Researcher: The target is a bacterial Roadblock/LAMTOR2 domain-containing protein.

Target sequence: MFRTIFNDIQARNPEIYLIGIWGKDGLELEKAVYLPPDADTDLLGAELAEVVGKLDNLEVTSADFHIEYISGKFKIMAHSLNSGYFLLFFSGPNLISGKLNYYLNLKKDDILALL

Starting minibinder sequence: SFYYYYYAFIEFLSEGVSAEEAEEGFQDAFNVMNSTLSTYVELIQERAEANPGNEEIREAAKEEIEELIDEFEEVLELQKKALEKYIEKKEAEQ

Predicted structure:
């Protein structure tokens, strides 16, 4: 179920190496790997869970926020889904973030229904 | 219009910059364009979400966003081709 949604998002955004869902407790729920990234994705998910958790506690932060790390070699995006989970995207540097955000928004209710 | 970014990039290349500077300028233009697209997508989606029962507004928002994405990708392809030709020219000068 998650895999079908992830495959559709990746098909529209082929720069994506990995899509996954992690608990904000740092535990992986689901992961689709399209191109193995040169990074430790288990450690990445666990570290981002702490960052997302701290952002959830900010007074000005809505429940529907995301963060983006940009370098010359890759992008990492984390989208808070609800109180317990976030999405993780790991991609090449040429990912078009607005395009990803649009297609993710089209799938967001379906993703939330599966959680 | 994202085509403004294409013409600005062409003007930048006309200054006779190095191949390294041209690649850096391409990445800078991409980053600015990407931020602009993300802002427009977010604003249009917020407008549609403020009218959840209005299908006409929701469909218009989808069309507007998809047109922006198409324009962005079209401009990006033009910039990539311009950069490729520029780099080939610079390598031939060595």
């Amino acid at each position: 179920m998650f895999r079908t949604i992830f495959n559709d998002i990746q098909a529209r955004n082929p720069e994506i190496y990995l899509i996954g869902i992690w608990g904000k407790d740092g535990l992986e729920l689901e992961k689709a790997v399209y191109l193995p990234p040169d990074a430790d994705t288990d450690l990445l998910g666990a570290e981002l869970a702490e960052v997302v958790g701290k952002l959830d506690n900010l007074e000005v932060t809505s429940a529907d926020f995301h963060i983006e790390y940009i370098s010359g070699k890759f992008k990492i995006m984390a989208h808070s889904l609800n109180s317990g989970y976030f999405l993780l995207f790991f991609s090449g540097p040429n990912l078009i973030s607005g395009k990803l955000n649009y297609y993710l928004n089209l799938k967001k209710d379906d993703i939330l229904a599966l959680l | 219009s994202f085509y403004y970014y294409y013409y600005a990039f062409i003007e930048f290349l006309s200054e006779g910059v190095s191949a390294e500077e041209a690649e850096e300028g391409f990445q800078d233009a991409f980053n600015v364009m990407n931020s602009t697209l993300s802002t427009y997508v977010e604003l249009i989606q917020e407008r549609a979400e403020a009218n959840p029962g209005n299908e006409e507004i929701r469909e218009a928002a989808k069309e507007e966003i998809e047109e922006l994405i198409d324009e962005f990708e079209e401009v990006l392809e033009l910039q990539k081709k311009a950069l490729e030709k520029y780099i080939e020219k610079k390598e031939a000068e060595q």

Modeller: Every structure and binding outcome here comes from computation rather than experiment.

Researcher: What happens with N34Q, E49K and F72L in the binder?

Modeller: They are predicted to be very harmful, and we keep the starting design. There, N34 on helix 2 hydrogen-bonds to the target's S97, F72 on helix 3 rests against its I96, and E49 only grazes its N105. The variant has no reliable placement, and no single change can be blamed.

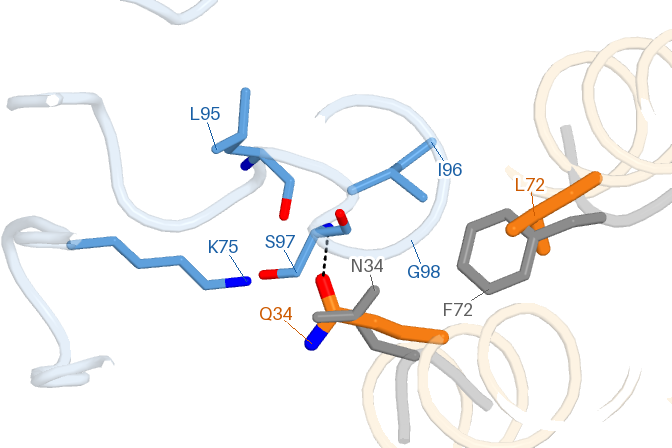
N34Q and F72L near target K75, I96 and S97, with old side chains in gray, new ones in orange and target residues in blue. The close-ups each come from a single predicted structure, whose polar contacts are dashed; the description keeps to bonds found in a majority of the models.

Researcher: How about F30Q?

Modeller: The calculation disfavors it. F30, on helix 2, lies against the target loop at N94 and I96, whereas glutamine only brushes K75, P93 and N94. Binder E66 also loses its hold on target Y102. A flexible polar side chain probably covers this loop less well than a broad ring.

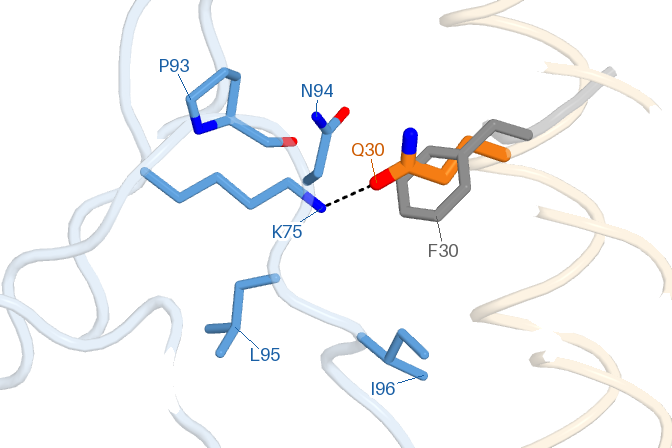
F30Q beside target K75, P93, N94 and I96.

Researcher: And E73R, on helix 3?

Modeller: That design is far less likely to bind, by the model. E73 touches target I96 and forms a salt bridge with K99. With arginine there is no dependable pose, plausibly because an attraction to that lysine becomes a repulsion.

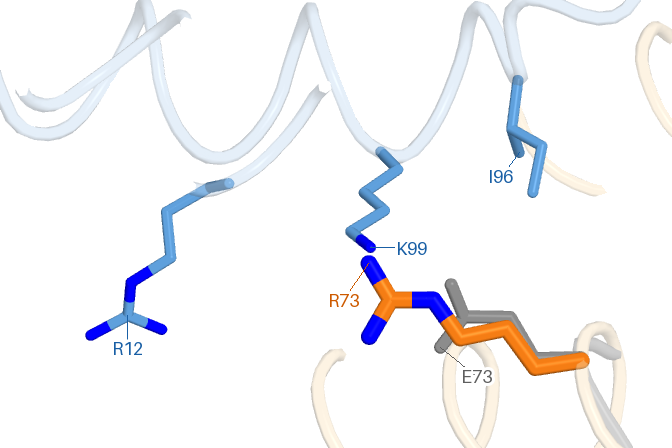
E73R, laid onto the earlier design's pose, with target R12, I96 and K99.

Researcher: What does N34D do?

Modeller: It is predicted to bind more tightly and becomes the best design so far. Aspartate keeps asparagine's hydrogen bonds to target S97, adds one to the G98 backbone, packs against I96 and forms a salt bridge with K75. Binder Q27 also gains a hydrogen bond to target N94.

S97 and G98 begin a target helix, where backbone NH groups lack their usual partners. A short, negative side chain suits such a spot, which may outweigh the like charge of target E68 nearby.

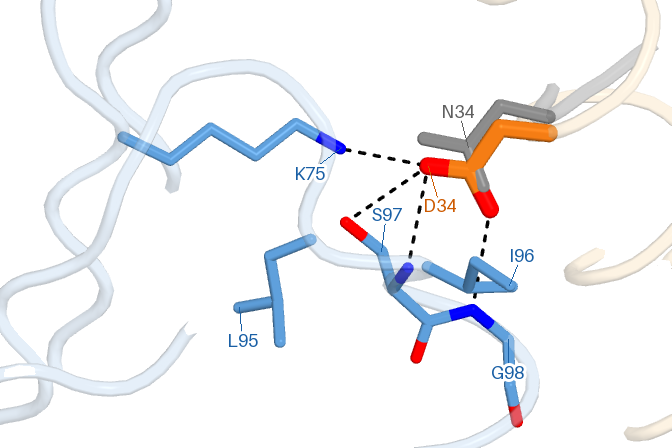
N34D with target K75, I96, S97 and G98.

Researcher: What about D34T from there?

Modeller: It is strongly disfavored by the calculation, so D34 stays. No convincing complex emerges. Threonine is uncharged and branches close to the backbone, so it presumably cannot reproduce aspartate's pairing with target K75 and its hydrogen bonds to S97 and G98.

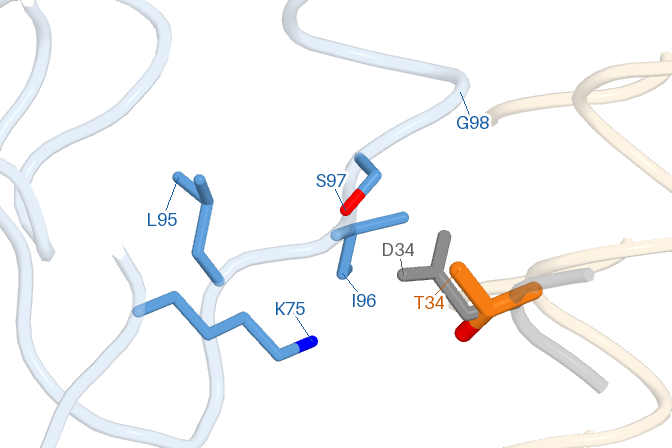
D34T with target K75, S97 and G98.

Researcher: Suppose we combine Q27F, N31K, K62E and E73L.

Modeller: The model expects much weaker binding, and we drop the set. Beforehand, Q27 hydrogen-bonds to target N94, N31 skims I70, K62 skims Y102 and L106, and E73 pairs with K99. Afterwards the binder cannot be placed with confidence. Removing the E73 charge is one possible cause, but it is not isolated.

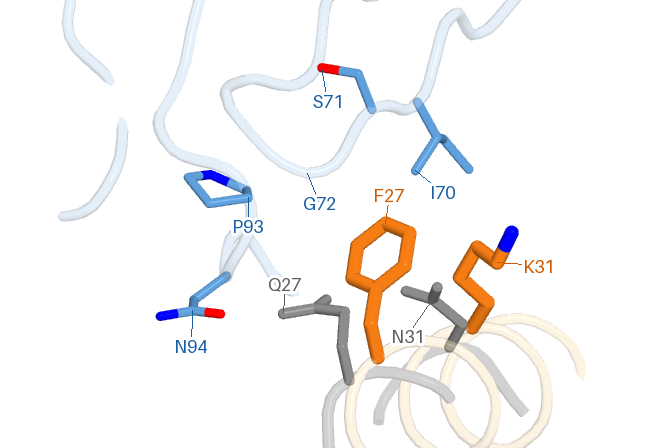
Q27F and N31K near target I70, P93 and N94.

Researcher: How does I69F fare?

Modeller: It is predicted to be harmless, with no real gain, so I69 remains. From helix 3, isoleucine sits against target K99 and Y102. The ring also reaches Y103, and binder Q45 meets Y102. However, hydrogen bonds from binder Q27, S38 and E66 disappear, which may cancel the added packing.

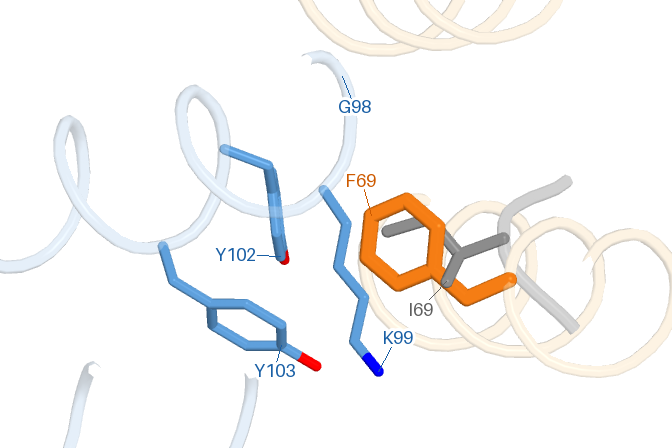
I69F with target K99, Y102 and Y103.

Researcher: And E49D, on helix 2?

Modeller: Predicted binding is essentially unchanged, and we keep E49. Glutamate hardly reaches target N105, and the shorter aspartate makes no lasting contact, so there seems little to lose.

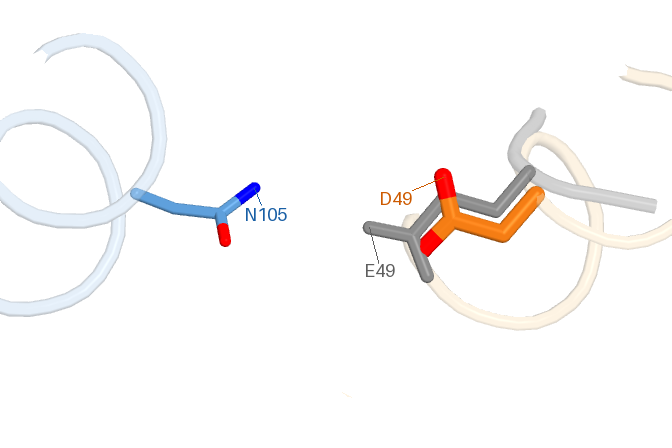
E49D beside target N105.

Researcher: What comes of E66Y?

Modeller: This design is predicted to bind more weakly. E66, on helix 3, both packs against target Y102 and hydrogen-bonds to it. Tyrosine keeps only the packing, and binder I69 loses touch with Y102. The bulky ring may disturb the fit around that target residue.

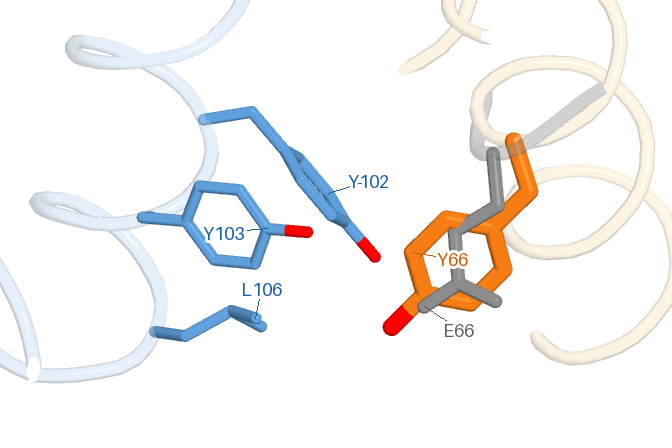
E66Y with target Y102, Y103 and L106.

Researcher: How about F26K, E73Y and L76K?

Modeller: The calculation disfavors them heavily. F26 and L76 lightly touch target N94 and I96, respectively, and neither lysine finds a steady partner. Y73 packs against I96 and K99 and hydrogen-bonds to K99, but the salt bridge is gone, as is binder Q27's bond to N94. Losing an acid while adding positive charge near K99 could explain it, though the effects are entangled.

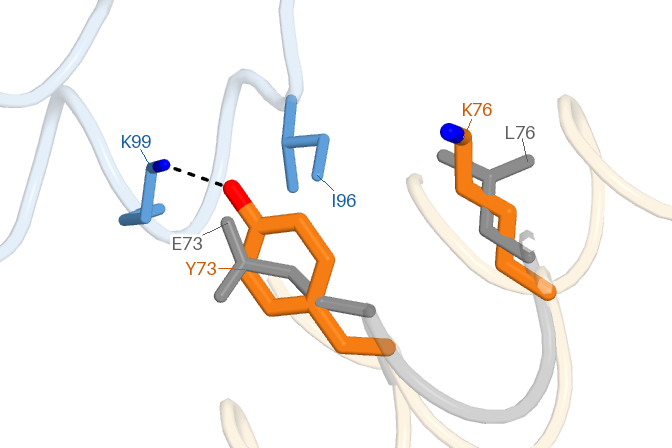
E73Y and L76K with target I96 and K99.

Researcher: What about S38Q, I69F and F72V?

Modeller: The combination is predicted to be helpful and is now the best design so far. On helix 2, S38's hydrogen bond to the target's G98 backbone gives way to a longer glutamine that lies along S97 and G98 and hydrogen-bonds to N101. F69 extends its packing from K99 and Y102 to G98 and Y103, while the smaller V72 still meets I96.

Binder F26 and Q45 gain packing on target N94 and Y102, respectively, and E66 switches its hydrogen bond from Y102 to Y103. Since I69F alone makes little difference, the gain probably needs at least one of the other changes.

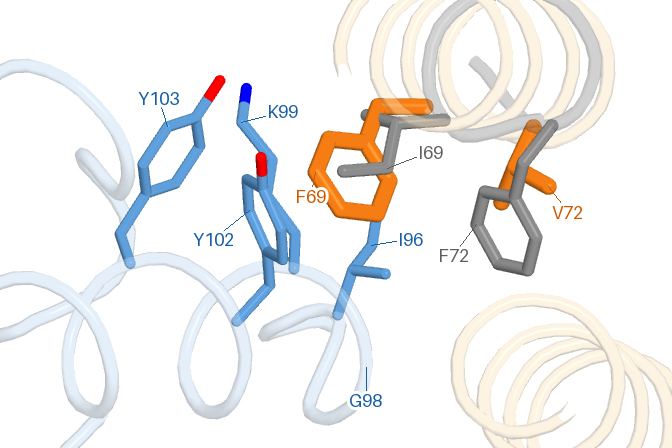
I69F and F72V with target I96, G98, K99, Y102 and Y103.

Researcher: And F30W, I65T and L76Q on that design?

Modeller: Binding becomes much less likely, by the model. F30 covers target N94, L95 and I96, but tryptophan misses L95. T65 still touches Y102, as I65 does, and Q76 trades leucine's contact with I96 for packing and a backbone hydrogen bond at N94. Binder F69 loses target G98, and binder K80 loses N94. The new bond may be poor payment for the lost nonpolar cover.

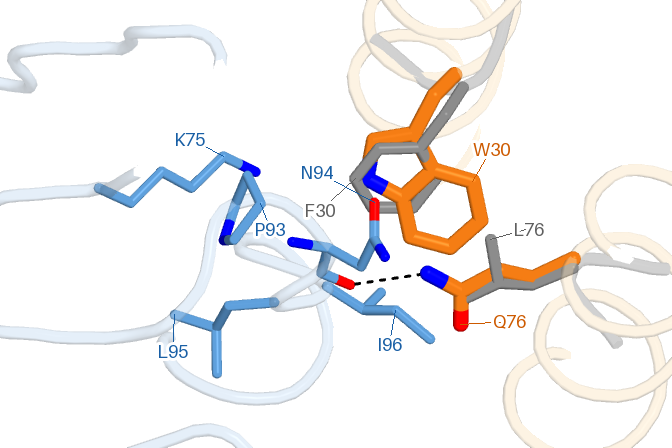
F30W and L76Q with target N94, L95 and I96.

Researcher: What do F30L, N31D and D34N give?

Modeller: They are predicted to be harmful. L30 retains only N94 of the target loop, and D31 remains marginal, near I70 and K75. N34 keeps a hydrogen bond to the S97 backbone but loses those to its side chain and to G98, along with the K75 salt bridge. Binder E66, F69 and K80 shed contacts too. This fits the earlier preferences for F30 and D34, without showing which matters more.

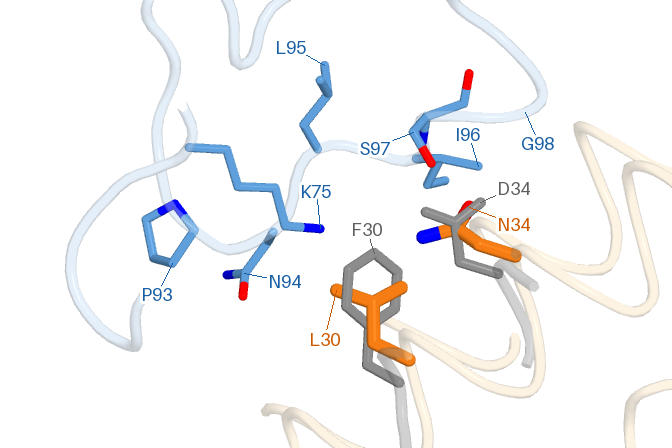
D34N and F30L with target K75, N94, I96, S97 and G98.

Researcher: How do F30M, L37M, I65V and L76T compare?

Modeller: Weaker binding is predicted. M30 lets go of target L95 and I96, T76 no longer reaches I96, and binder D34 loses both I96 and K75. In return, M37 packs against I96 and G98, which leucine only grazes, and binder E66 pairs with target R12. V65 keeps Y102. The gains apparently fail to offset the looser grip on the loop.

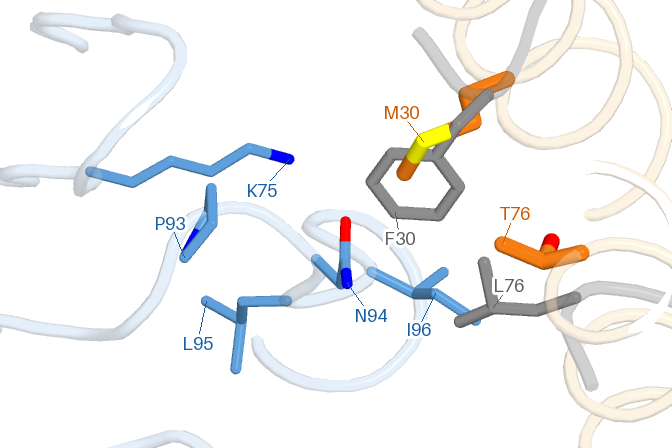
F30M and L76T with target K75, N94, L95 and I96.

Researcher: What about F26H by itself?

Modeller: The calculation is about indifferent, and F26 stays. Histidine gives up phenylalanine's packing on target N94, and binder F69 slips off G98. Neither contact seems essential.

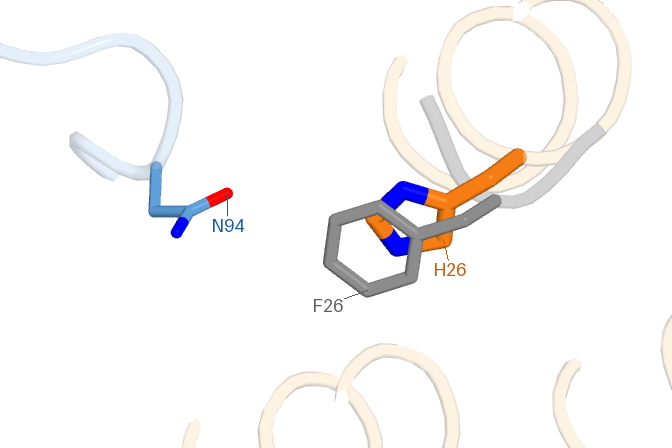
F26H beside target N94.

Researcher: What happens with Q27M, Q45M, I65V and F69I?

Modeller: That design is favored by the calculation and takes over as the best design so far. M27 packs against target P93, replacing a hydrogen bond to its backbone, and M45 spans Y102 and N105, where glutamine meets only Y102. V65 holds on to Y102. I69 gives up G98 and Y103 but keeps K99 and Y102, and binder E66 returns from Y103 to Y102.

Methionine's flexible, nonpolar chain may suit the proline and tyrosine rings, although the credit belongs to the whole set.

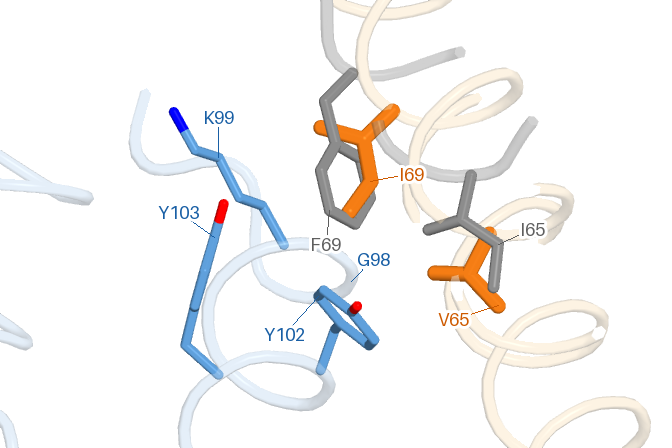
F69I and I65V with target G98, K99, Y102 and Y103.

Researcher: What does E49D do in this setting?

Modeller: It is predicted to be harmless but no better, so E49 is kept. Here glutamate hydrogen-bonds to target N105 and forms a salt bridge with K108. Aspartate keeps just the hydrogen bond, suggesting that this salt bridge adds little.

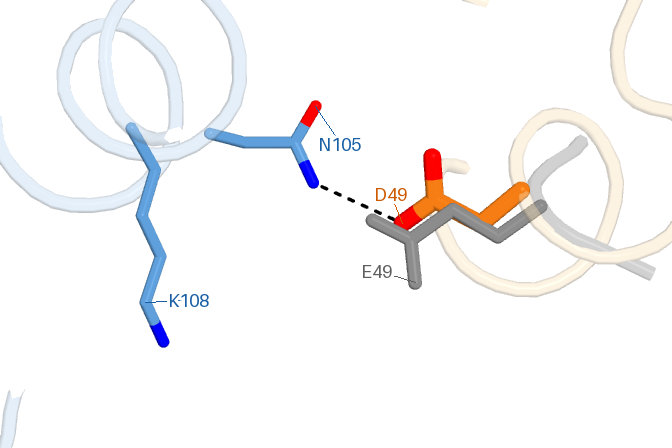
E49D with target N105 and K108.

Researcher: And M27T, D34S and E49Q?

Modeller: These are predicted to be very harmful. The binder adopts a different pose in which none of the new residues has a stable contact. Gone are M27's packing on target P93, D34's bonds to K75, S97 and G98, and E49's to N105 and K108. Given the result for D34T, losing aspartate is a likely contributor.

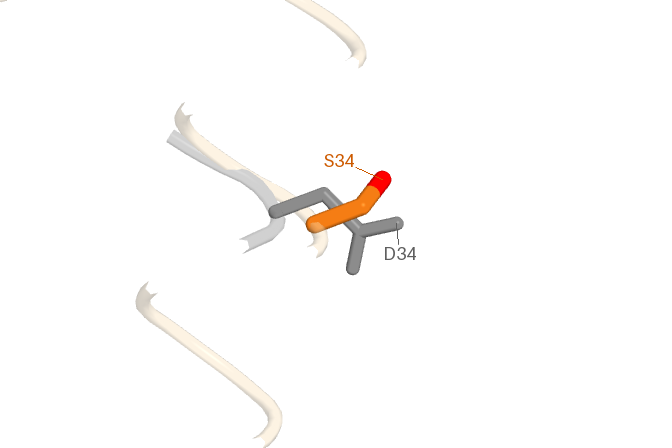
D34S with the old binder laid onto the new pose, and no target residue close enough to draw.

Researcher: How about Q38Y, M45F, I69E and V72L?

Modeller: The model makes this design far less likely to bind and finds no trustworthy pose. Beforehand, Q38 lies against target S97 and G98, M45 against Y102 and N105, I69 against K99 and Y102, and V72 against I96. Larger rings could crowd the interface, and glutamate could be costly in a packed position, but the cause is unresolved.

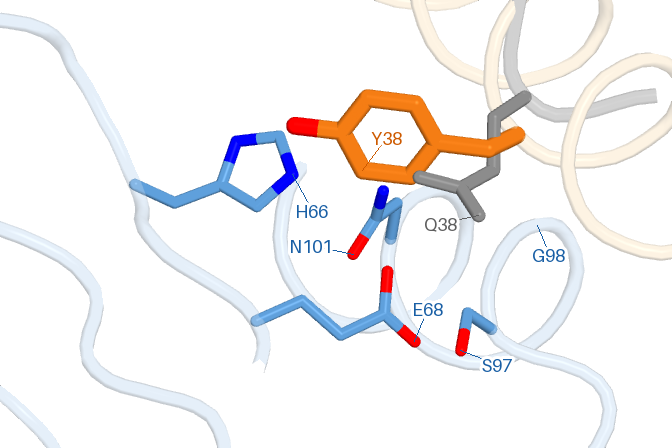
Q38Y, laid onto the earlier design's pose, with target H66, E68, S97, G98 and N101.

Researcher: Which design comes out best overall?

Modeller: The one carrying Q27M, N34D, S38Q, Q45M, I65V and F72V, with position 69 back to isoleucine. It is predicted to bind far more tightly than the start, and its interface is confidently modelled.

Final sequence: SFYYYYYAFIEFLSEGVSAEEAEEGFMDAFNVMDSTLQTYVELIMERAEANPGNEEIREAAKEEVEELIDEVEEVLELQKKALEKYIEKKEAEQ

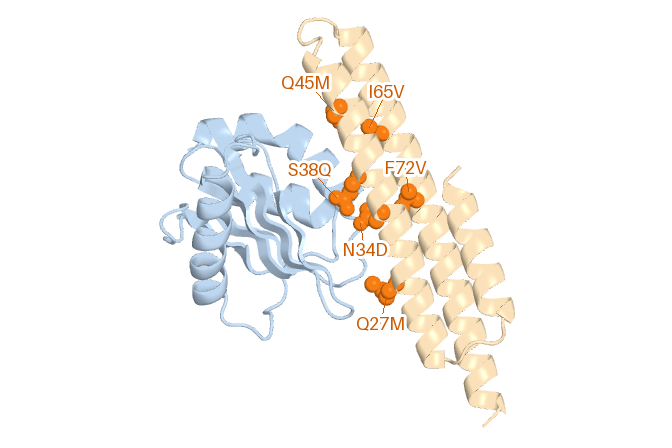
The final complex, with the target in pale blue, the binder in pale orange and side chains that differ from the start as orange spheres.

Researcher: What does this target want from a binder?

Modeller: The predictions favor helices 2 and 3 covering the target's P93 to I96 loop and the helix that follows. The clearest preferences, backed by single changes, are aspartate at binder position 34 for target K75, S97 and G98, phenylalanine at 30 for the loop, glutamate at 73 for K99, and glutamate at 66 for Y102.

Around these, the favored design puts nonpolar V41, M45, V65 and I69 against target Y102, V72 and L76 against I96, M27 against P93, and L37 and Q38 against G98. Evidence for these individually is thinner. Position 69 accepts isoleucine or phenylalanine, and modest changes at 26 and 49 matter little.

The predictions argue against removing the charge at 34, reversing it at 73, putting glutamine at 30 or putting tyrosine at 66. More tentatively, they discourage other replacements for F30 and polar residues at 76.